A helical minibinder against a ribosomal protein S18 acetylase RimI-like enzyme

The binder covered a compact patch of helix and loop on the ribosomal protein S18 acetylase RimI-like enzyme, where methionine, leucine and proline side chains lay beside polar and charged ones. All structures and binding effects described here were computed, and none was measured.

Target sequence: MLTSHTYKIRASEMKDANQLMELDMLVWDACNSPAPMQWRSRQQYLQYCPPGSQLIAVQEDRVCGYVGFHPPTGMPVNRHVYEIHIAVHPEYRRSGVATALMRAMKQYAMEQGIQKLRLRVLSSNPGAVAFYEQCGFITEGRLVSEFRIGGRDVDDILMAYFLET

Starting binder, 65 residues: MTEMEQYHQMIRDAALANDKEETRRLLRAFKKRFPDHADLDAAFMAVLPVASPEFLEMVLEVLDE

Predicted structure:
């Protein structure tokens, strides 16, 4: 299916905070995250997710989704790596938003000198695993029974994409 | 060096000193001089590494005025 042609992808700004907070609370739950996202205030959100820490997909002032990125640690030795996560508003699923965000993330990461994108995905979320495989991610590890969610053991699947720079 | 960088340094210094009144004064002056959203976002980023959560709340209130 063709990607949507009506949305823009740009870096997040402080003005986007309320929509991004609402999206996080809508999207992240026990099935796809070990810790559901709950934001107590705009101040807390901006402290953890400052402007520029995400690429967002916007259609007519509506945030349709985002890809968040950050260095995995503060150590210089892995500053060539971004850890990422993608969220798409339910009303915009199957509209190409996640694919467009991933394409933009790869391009932005190359421009920043990043050589590896990595992510974590719960084994309870096989749709996300399939999506990331279609984006060219490979599984590089699996932490078996790393989480216990709702009385069930869930694996933490580690996936990576290597940028050619 | 630049006027914006000078503001950022003064704001950061006031935040490190936990001087809410001086920080508020500097932020208001900054907003008059650099009112664009991108510049206000940059001011928030300049103070973020050194400010407590309570201080950041005040910073956001001023920037949102």
């Amino acid at each position: 299916m063709l990607t949507s042609h009506t949305y823009k992808i740009r870096a997040s700004e402080m003005k986007d905070a309320n929509q991004l907070m609402e999206l996080d609370m809508l999207v992240w739950d026990a099935c796809n995250s070990p810790a559901p996202m709950q934001w107590r205030s705009r101040q807390q959100y901006l402290q953890y997710c400052p402007p520029g820490s995400q690429l967002i997909a916007v259609q007519e002032d509506r945030v349709c989704g985002y890809v968040g990125f950050h260095p995995p640690t503060g150590m210089p030795v892995n500053r060539h790596v971004y850890e990422i996560h993608i969220a798409v508003h339910p009303e915009y699923r199957r509209s190409g938003v996640a694919t467009a965000l991933m394409r933009a993330m790869k391009q932005y990461a190359m421009e920043q000198g990043i050589q590896k994108l990595r992510l974590r995905v719960l084994s309870s979320n096989p749709g996300a695993v399939a999506f990331y495989e279609q984006c060219g991610f490979i599984t590089e590890g699996r932490l078996v029974s790393e989480f216990r969610i709702g009385g069930r053991d869930v694996d933490d699947i580690l996936m990576a994409y290597f940028l050619e720079t | 060096m630049t006027e914006m960088e000078q503001y950022h340094q003064m704001i950061r210094d006031a935040a490190l000193a936990n001087d809410k009144e001086e920080t508020r004064r500097l932020l208001r002056a900054f907003k008059k001089r650099f009112p664009d959203h991108a510049d206000l976002d940059a001011a928030f980023m300049a103070v973020l590494p050194v400010a407590s959560p309570e201080f950041l709340e005040m910073v956001l209130e001023v920037l949102d005025e």

On binder helix 3, Phe44, Met45 and Leu48 together covered target Met14, Leu46, Gln47, Pro50 and Pro51, while Asp41 hydrogen-bonded to the backbone of target Met14. On helix 4, Pro53, Leu56, Glu57 and Leu60 gathered around target Gln43, and Asp64 formed a salt bridge with target Arg42. Below, residues belong to the binder unless assigned to the target, and each variant was built on and compared with the running best.

1. Pro53→Asn with Leu60→Trp was predicted to destabilize the complex severely. The Pro53 backbone had hydrogen-bonded to target Gln43, and Leu60 had rested against target Gln43 and Leu46. The variant could not be placed reliably. An oversized indole or the loss of proline's rigidity could have been responsible.

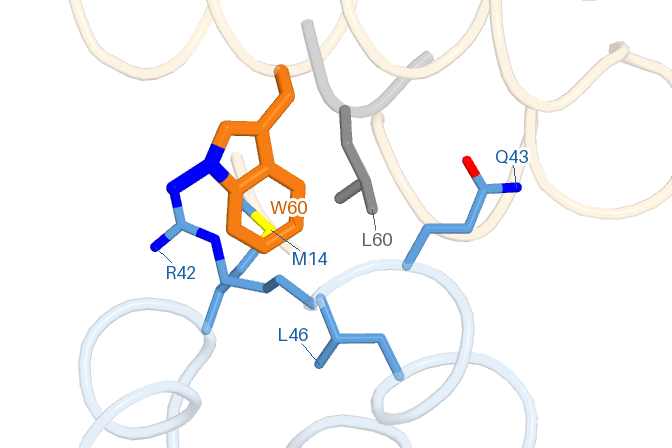
Leu60→Trp is shown with target Met14, Arg42, Gln43 and Leu46, with the old side chain gray, the new one orange and target residues blue. Dashes in these pictures mark polar contacts in a single prediction; a bond that most other predictions lack is treated as absent in the text.

2. Predicted binding was stronger with Leu40→Ile and Phe44→Trp, and this variant became the running best. Trp44 kept the phenylalanine's contacts with target Met14, Leu46 and Pro51 and added a hydrogen bond to the target Leu46 backbone, as an indole NH can. Leu60 also reached target Arg42, while position 40 still only grazed target Met14. The gain could not be assigned to either mutation alone.

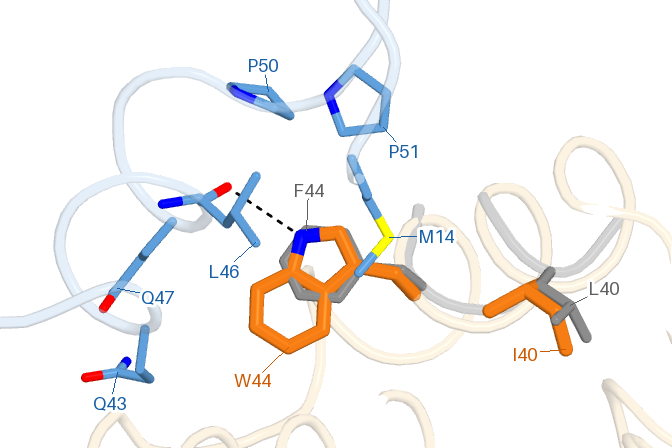
Phe44→Trp and Leu40→Ile are shown with target Met14, Gln43, Leu46, Gln47, Pro50 and Pro51.

3. Together, Ile11→Met, Ala15→Ile, His37→Glu and Trp44→Tyr sharply decreased predicted affinity, leaving no dependable bound structure. Positions 11 and 15 had made no lasting target contact. Tyrosine may have failed to reproduce the indole's packing and hydrogen bond, and Glu37 may have been repelled by target Glu13, which the histidine had brushed along with target Lys15.

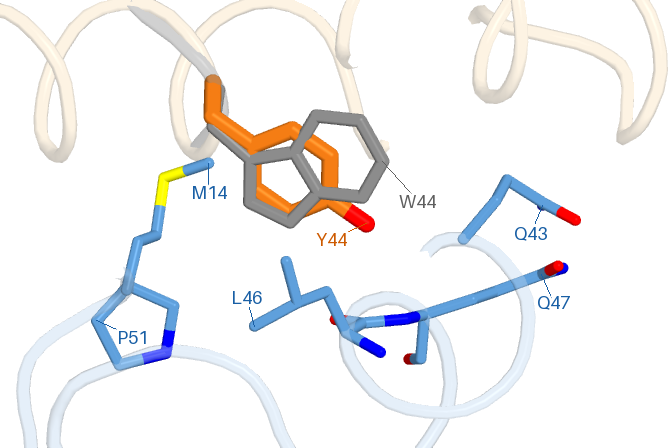
Trp44→Tyr is overlaid on the earlier pose, with target Met14, Gln43, Leu46, Gln47 and Pro51.

4. Ile40→Leu alone was predicted to be strongly deleterious, and the binder's placement became uncertain. Ile40 had only skimmed target Met14, so the contacts did not explain the loss. In this background, Trp44 apparently needed isoleucine at position 40.

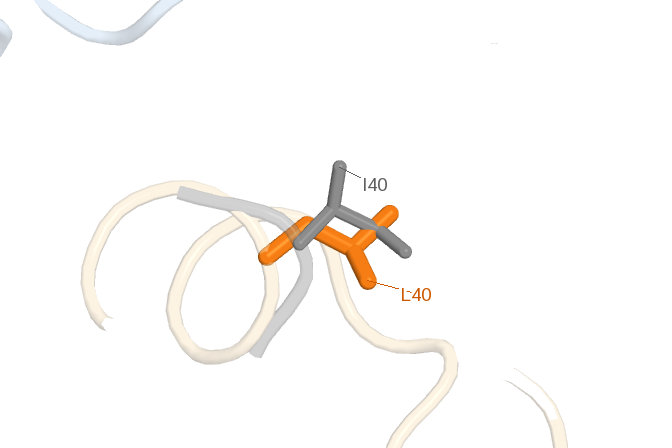
Ile40→Leu is shown with no target residue close enough to draw.

5. The combination of His8→Phe, Leu16→Lys, Leu26→Ile and Trp44→Phe was predicted to be neutral and was not retained. The first three positions stayed off the interface. Phe44 still covered target Met14, Leu46 and Pro51, but the hydrogen bonds from positions 44 and 53 disappeared, as did the contact of Leu60 with target Arg42. Aromatic packing may thus have mattered more than the indole's hydrogen bond, unless the other mutations compensated.

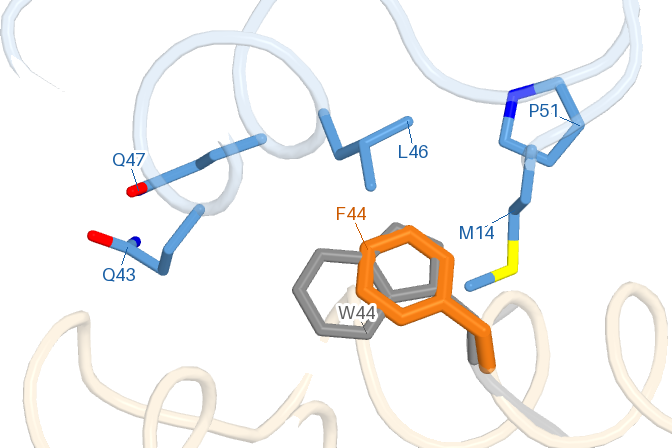
Trp44→Phe is shown with target Met14, Gln43, Leu46, Gln47 and Pro51.

6. With Leu63→Phe, predicted binding was much weaker. This helix 4 leucine had made only glancing contact with target Met14, and the variant had no reliable binding mode. The larger, rigid ring may have crowded its neighbours at the interface margin.

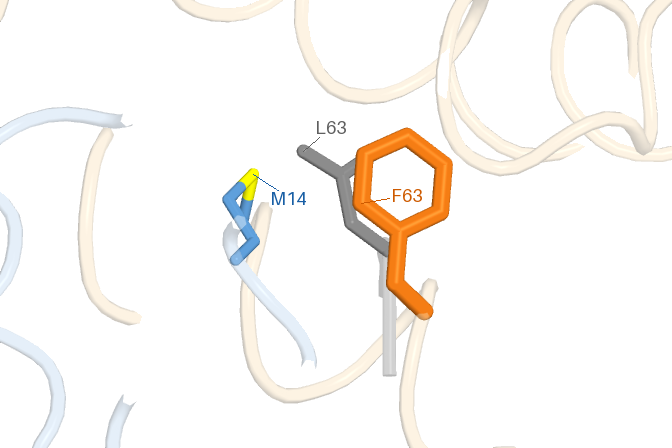
Leu63→Phe is overlaid on the earlier pose, beside target Met14.

7. Asp64→Tyr was predicted to destabilize the complex greatly. The aspartate had paired with target Arg42, a salt bridge that uncharged tyrosine cannot form. No trustworthy complex emerged, suggesting that this charge pair helped to anchor helix 4.

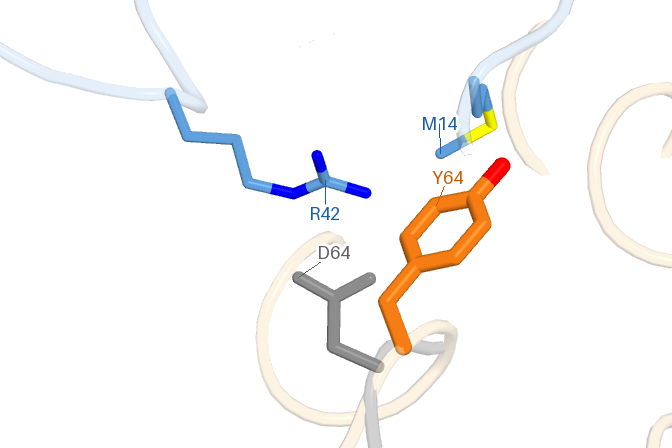
Asp64→Tyr is overlaid on the earlier pose, with target Met14 and Arg42.

8. Phe30→Tyr increased predicted affinity and was carried forward. Neither residue at this helix 2 position engaged the target steadily, and the Pro53 backbone hydrogen bond to target Gln43 was lost, so the contacts did not account for the gain. The added hydroxyl may have acted through the binder's own fold.

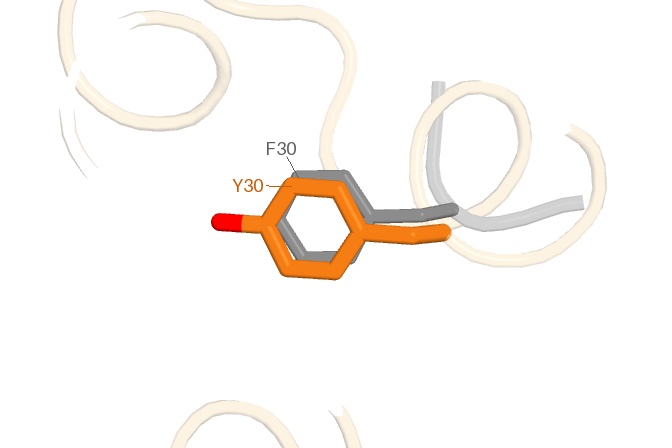
Phe30→Tyr is shown with no target residue within drawing range.

9. Leu48→Val, in helix 3, weakened predicted binding. Leucine had lain against target Gln47 and Pro50, whereas valine scarcely reached the glutamine and lost the proline. The shorter side chain probably could not span the gap.

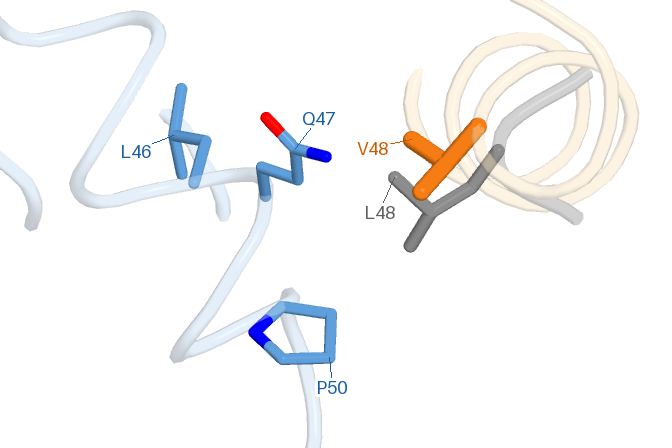
Leu48→Val is shown with target Leu46, Gln47 and Pro50.

10. Ile40→Leu, now in the presence of Tyr30, left predicted affinity essentially unchanged, and the running best kept isoleucine. Both isomers touched target Met14 only lightly. The contrast with variant 4 suggested that Tyr30 had made the binder more tolerant at this position.

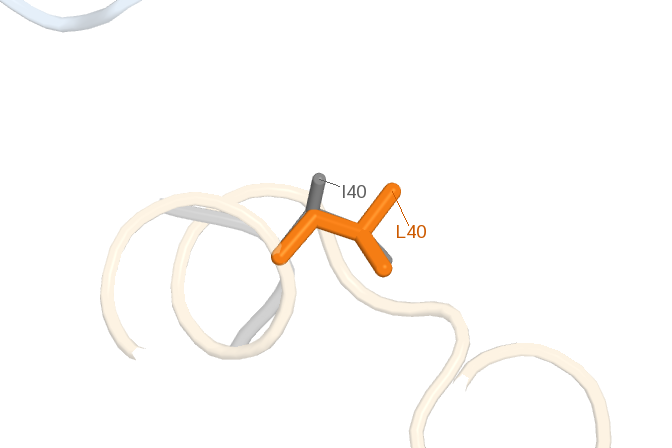
Ile40→Leu is shown without target residues, none being near enough.

11. Asp41→Phe was predicted to be highly deleterious, and no credible bound arrangement was found. Although close to the like charge of target Glu13, Asp41 had fitted against target Met14 and Pro51 and hydrogen-bonded to the methionine's backbone. Added bulk and the loss of that bond probably outweighed any relief of repulsion.

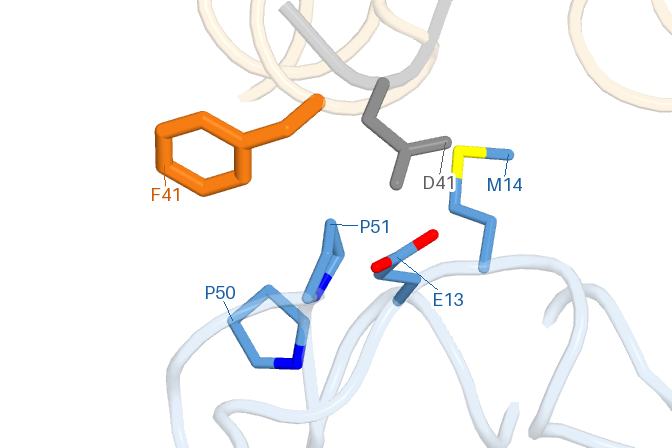
Asp41→Phe is overlaid on the earlier pose, with target Glu13, Met14, Pro50 and Pro51.

12. When Glu57→Asp was paired with Asp64→Glu, predicted affinity decreased. Asp57 still met target Gln43, and Glu64 kept the salt bridge while also lying against target Arg42, but Leu48 lost contact with target Pro50. Since both charges were preserved, the altered side-chain lengths may have shifted how the binder sat.

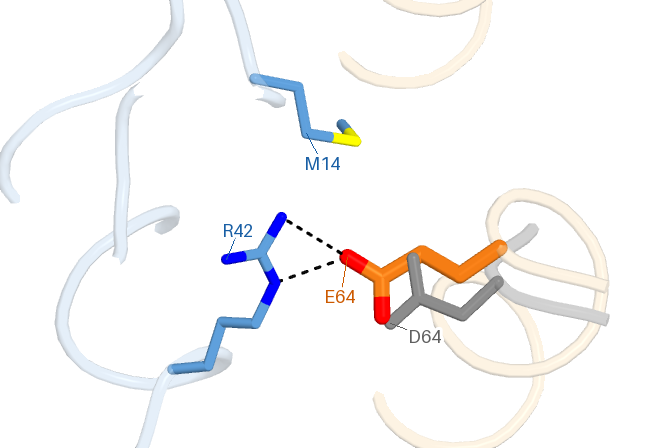
Asp64→Glu is shown with target Met14 and Arg42.

13. Leu63→Phe, repeated on the Tyr30 background, was predicted to destabilize the complex markedly. As in variant 6, replacing a marginal contact with target Met14 left the binder without a well-defined position. Any tolerance conferred by Tyr30 did not extend to this ring.

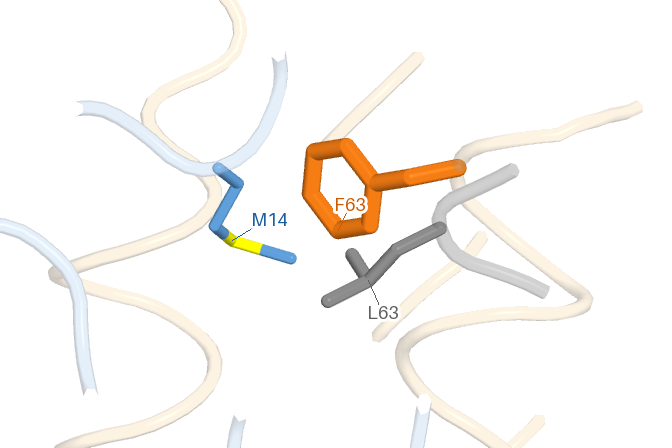
Leu63→Phe is superimposed on the earlier pose, next to target Met14.

14. Asp36→Ser, Ile40→Leu, Val59→Thr and Leu63→Phe were jointly predicted to be beneficial, and all four entered the running best. Positions 36, in a loop, and 59, in helix 4, had no persistent target contact, while 40 and 63 still only brushed target Met14. His37, however, now settled against target Lys15. The accompanying mutations may have made room for Phe63, although no individual contribution was isolated.

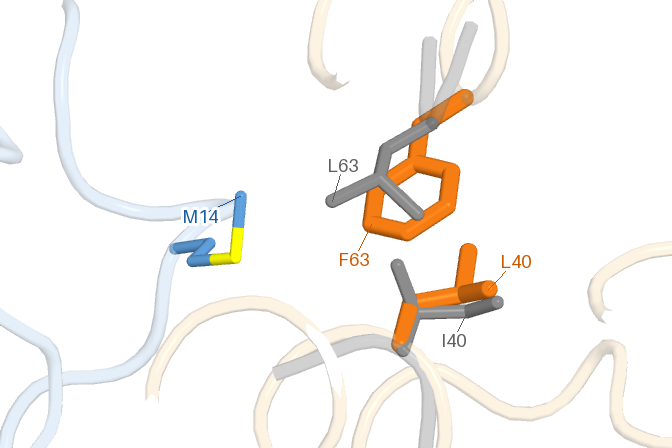
Ile40→Leu and Leu63→Phe are shown with target Met14.

15. Ala15→Ile was predicted to stabilize the complex and was kept. This helix 1 position made no sustained target contact before or after, so the interface offered no explanation. The larger hydrophobic side chain may have improved packing within the binder. The result also suggested that this mutation had not driven the loss in variant 3, though the backgrounds differed.

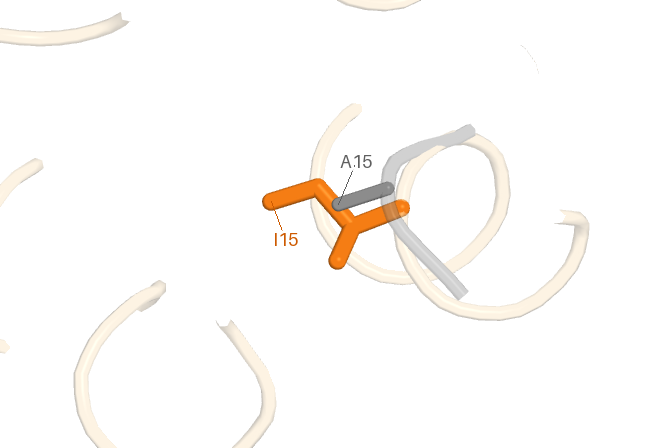
Ala15→Ile is shown with no target residue near enough to include.

16. After Pro53→Tyr, predicted binding was far weaker, and the complex could not be modelled with confidence. Pro53 had by then only skimmed target Gln43 and Gln47. Its value may have lain in its compact shape and its restraint of the helix 4 backbone, neither of which tyrosine supplies.

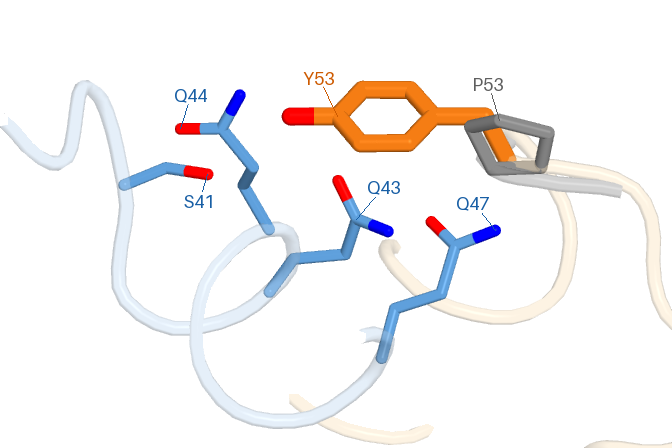
Pro53→Tyr is overlaid on the earlier pose, with target Ser41, Gln43, Gln44 and Gln47.

17. Asp41→Arg with Pro53→Leu decreased predicted affinity steeply and left the binding mode unresolved. Arginine could in principle have attracted target Glu13, but it is much longer than aspartate and cannot accept a hydrogen bond from the target Met14 backbone. Variants 11 and 16 had shown both positions to be sensitive, so either mutation might have sufficed.

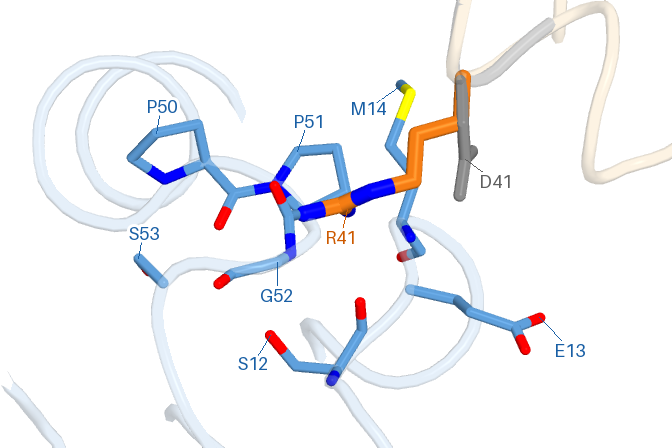
Asp41→Arg is overlaid on the earlier pose, with target residues including Glu13, Met14, Pro50 and Pro51.

Variant 15 was the best design overall, with a confidently modelled interface and much stronger predicted binding than the start. It carried Ala15→Ile, Phe30→Tyr, Asp36→Ser, Phe44→Trp, Val59→Thr and Leu63→Phe, position 40 having returned to leucine.

Final binder: MTEMEQYHQMIRDAILANDKEETRRLLRAYKKRFPSHADLDAAWMAVLPVASPEFLEMTLEVFDE

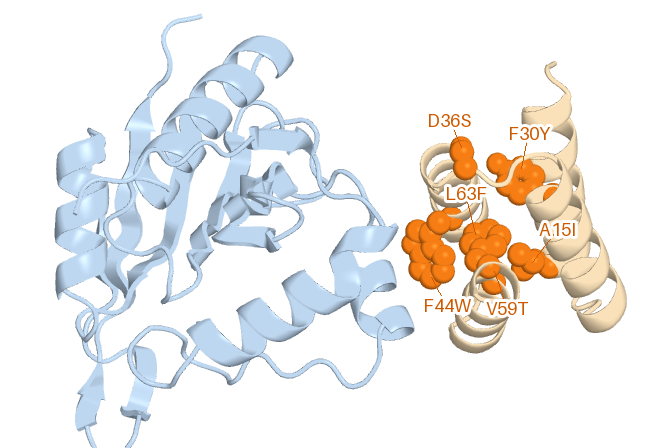
The whole final complex is shown with the target pale blue, the binder pale orange and side chains that differ from the start as orange spheres.

On helix 3, the predictions favored an aromatic residue at position 44, tryptophan or possibly phenylalanine, over target Met14, Leu46 and Pro51. Beside it, Met45 covered the two target prolines, position 48 needed leucine's reach to target Gln47 and Pro50, and His37 met target Lys15. Position 41 was best served by the small, hydrogen-bonding aspartate, despite the nearby target Glu13. On helix 4, Leu56, Glu57 and Leu60 surrounded target Gln43, and the favored designs kept proline at 53 and aspartate at 64, opposite target Arg42.

The predictions disfavored bulky replacements at 41, 53 and 64, a shorter side chain at 48, and the joint exchange of acid lengths at 57 and 64. Phenylalanine at 63 was accepted only alongside other mutations. Away from the interface, Tyr30 and Ile15 each increased predicted affinity, perhaps by supporting the fold that presented the two binding helices.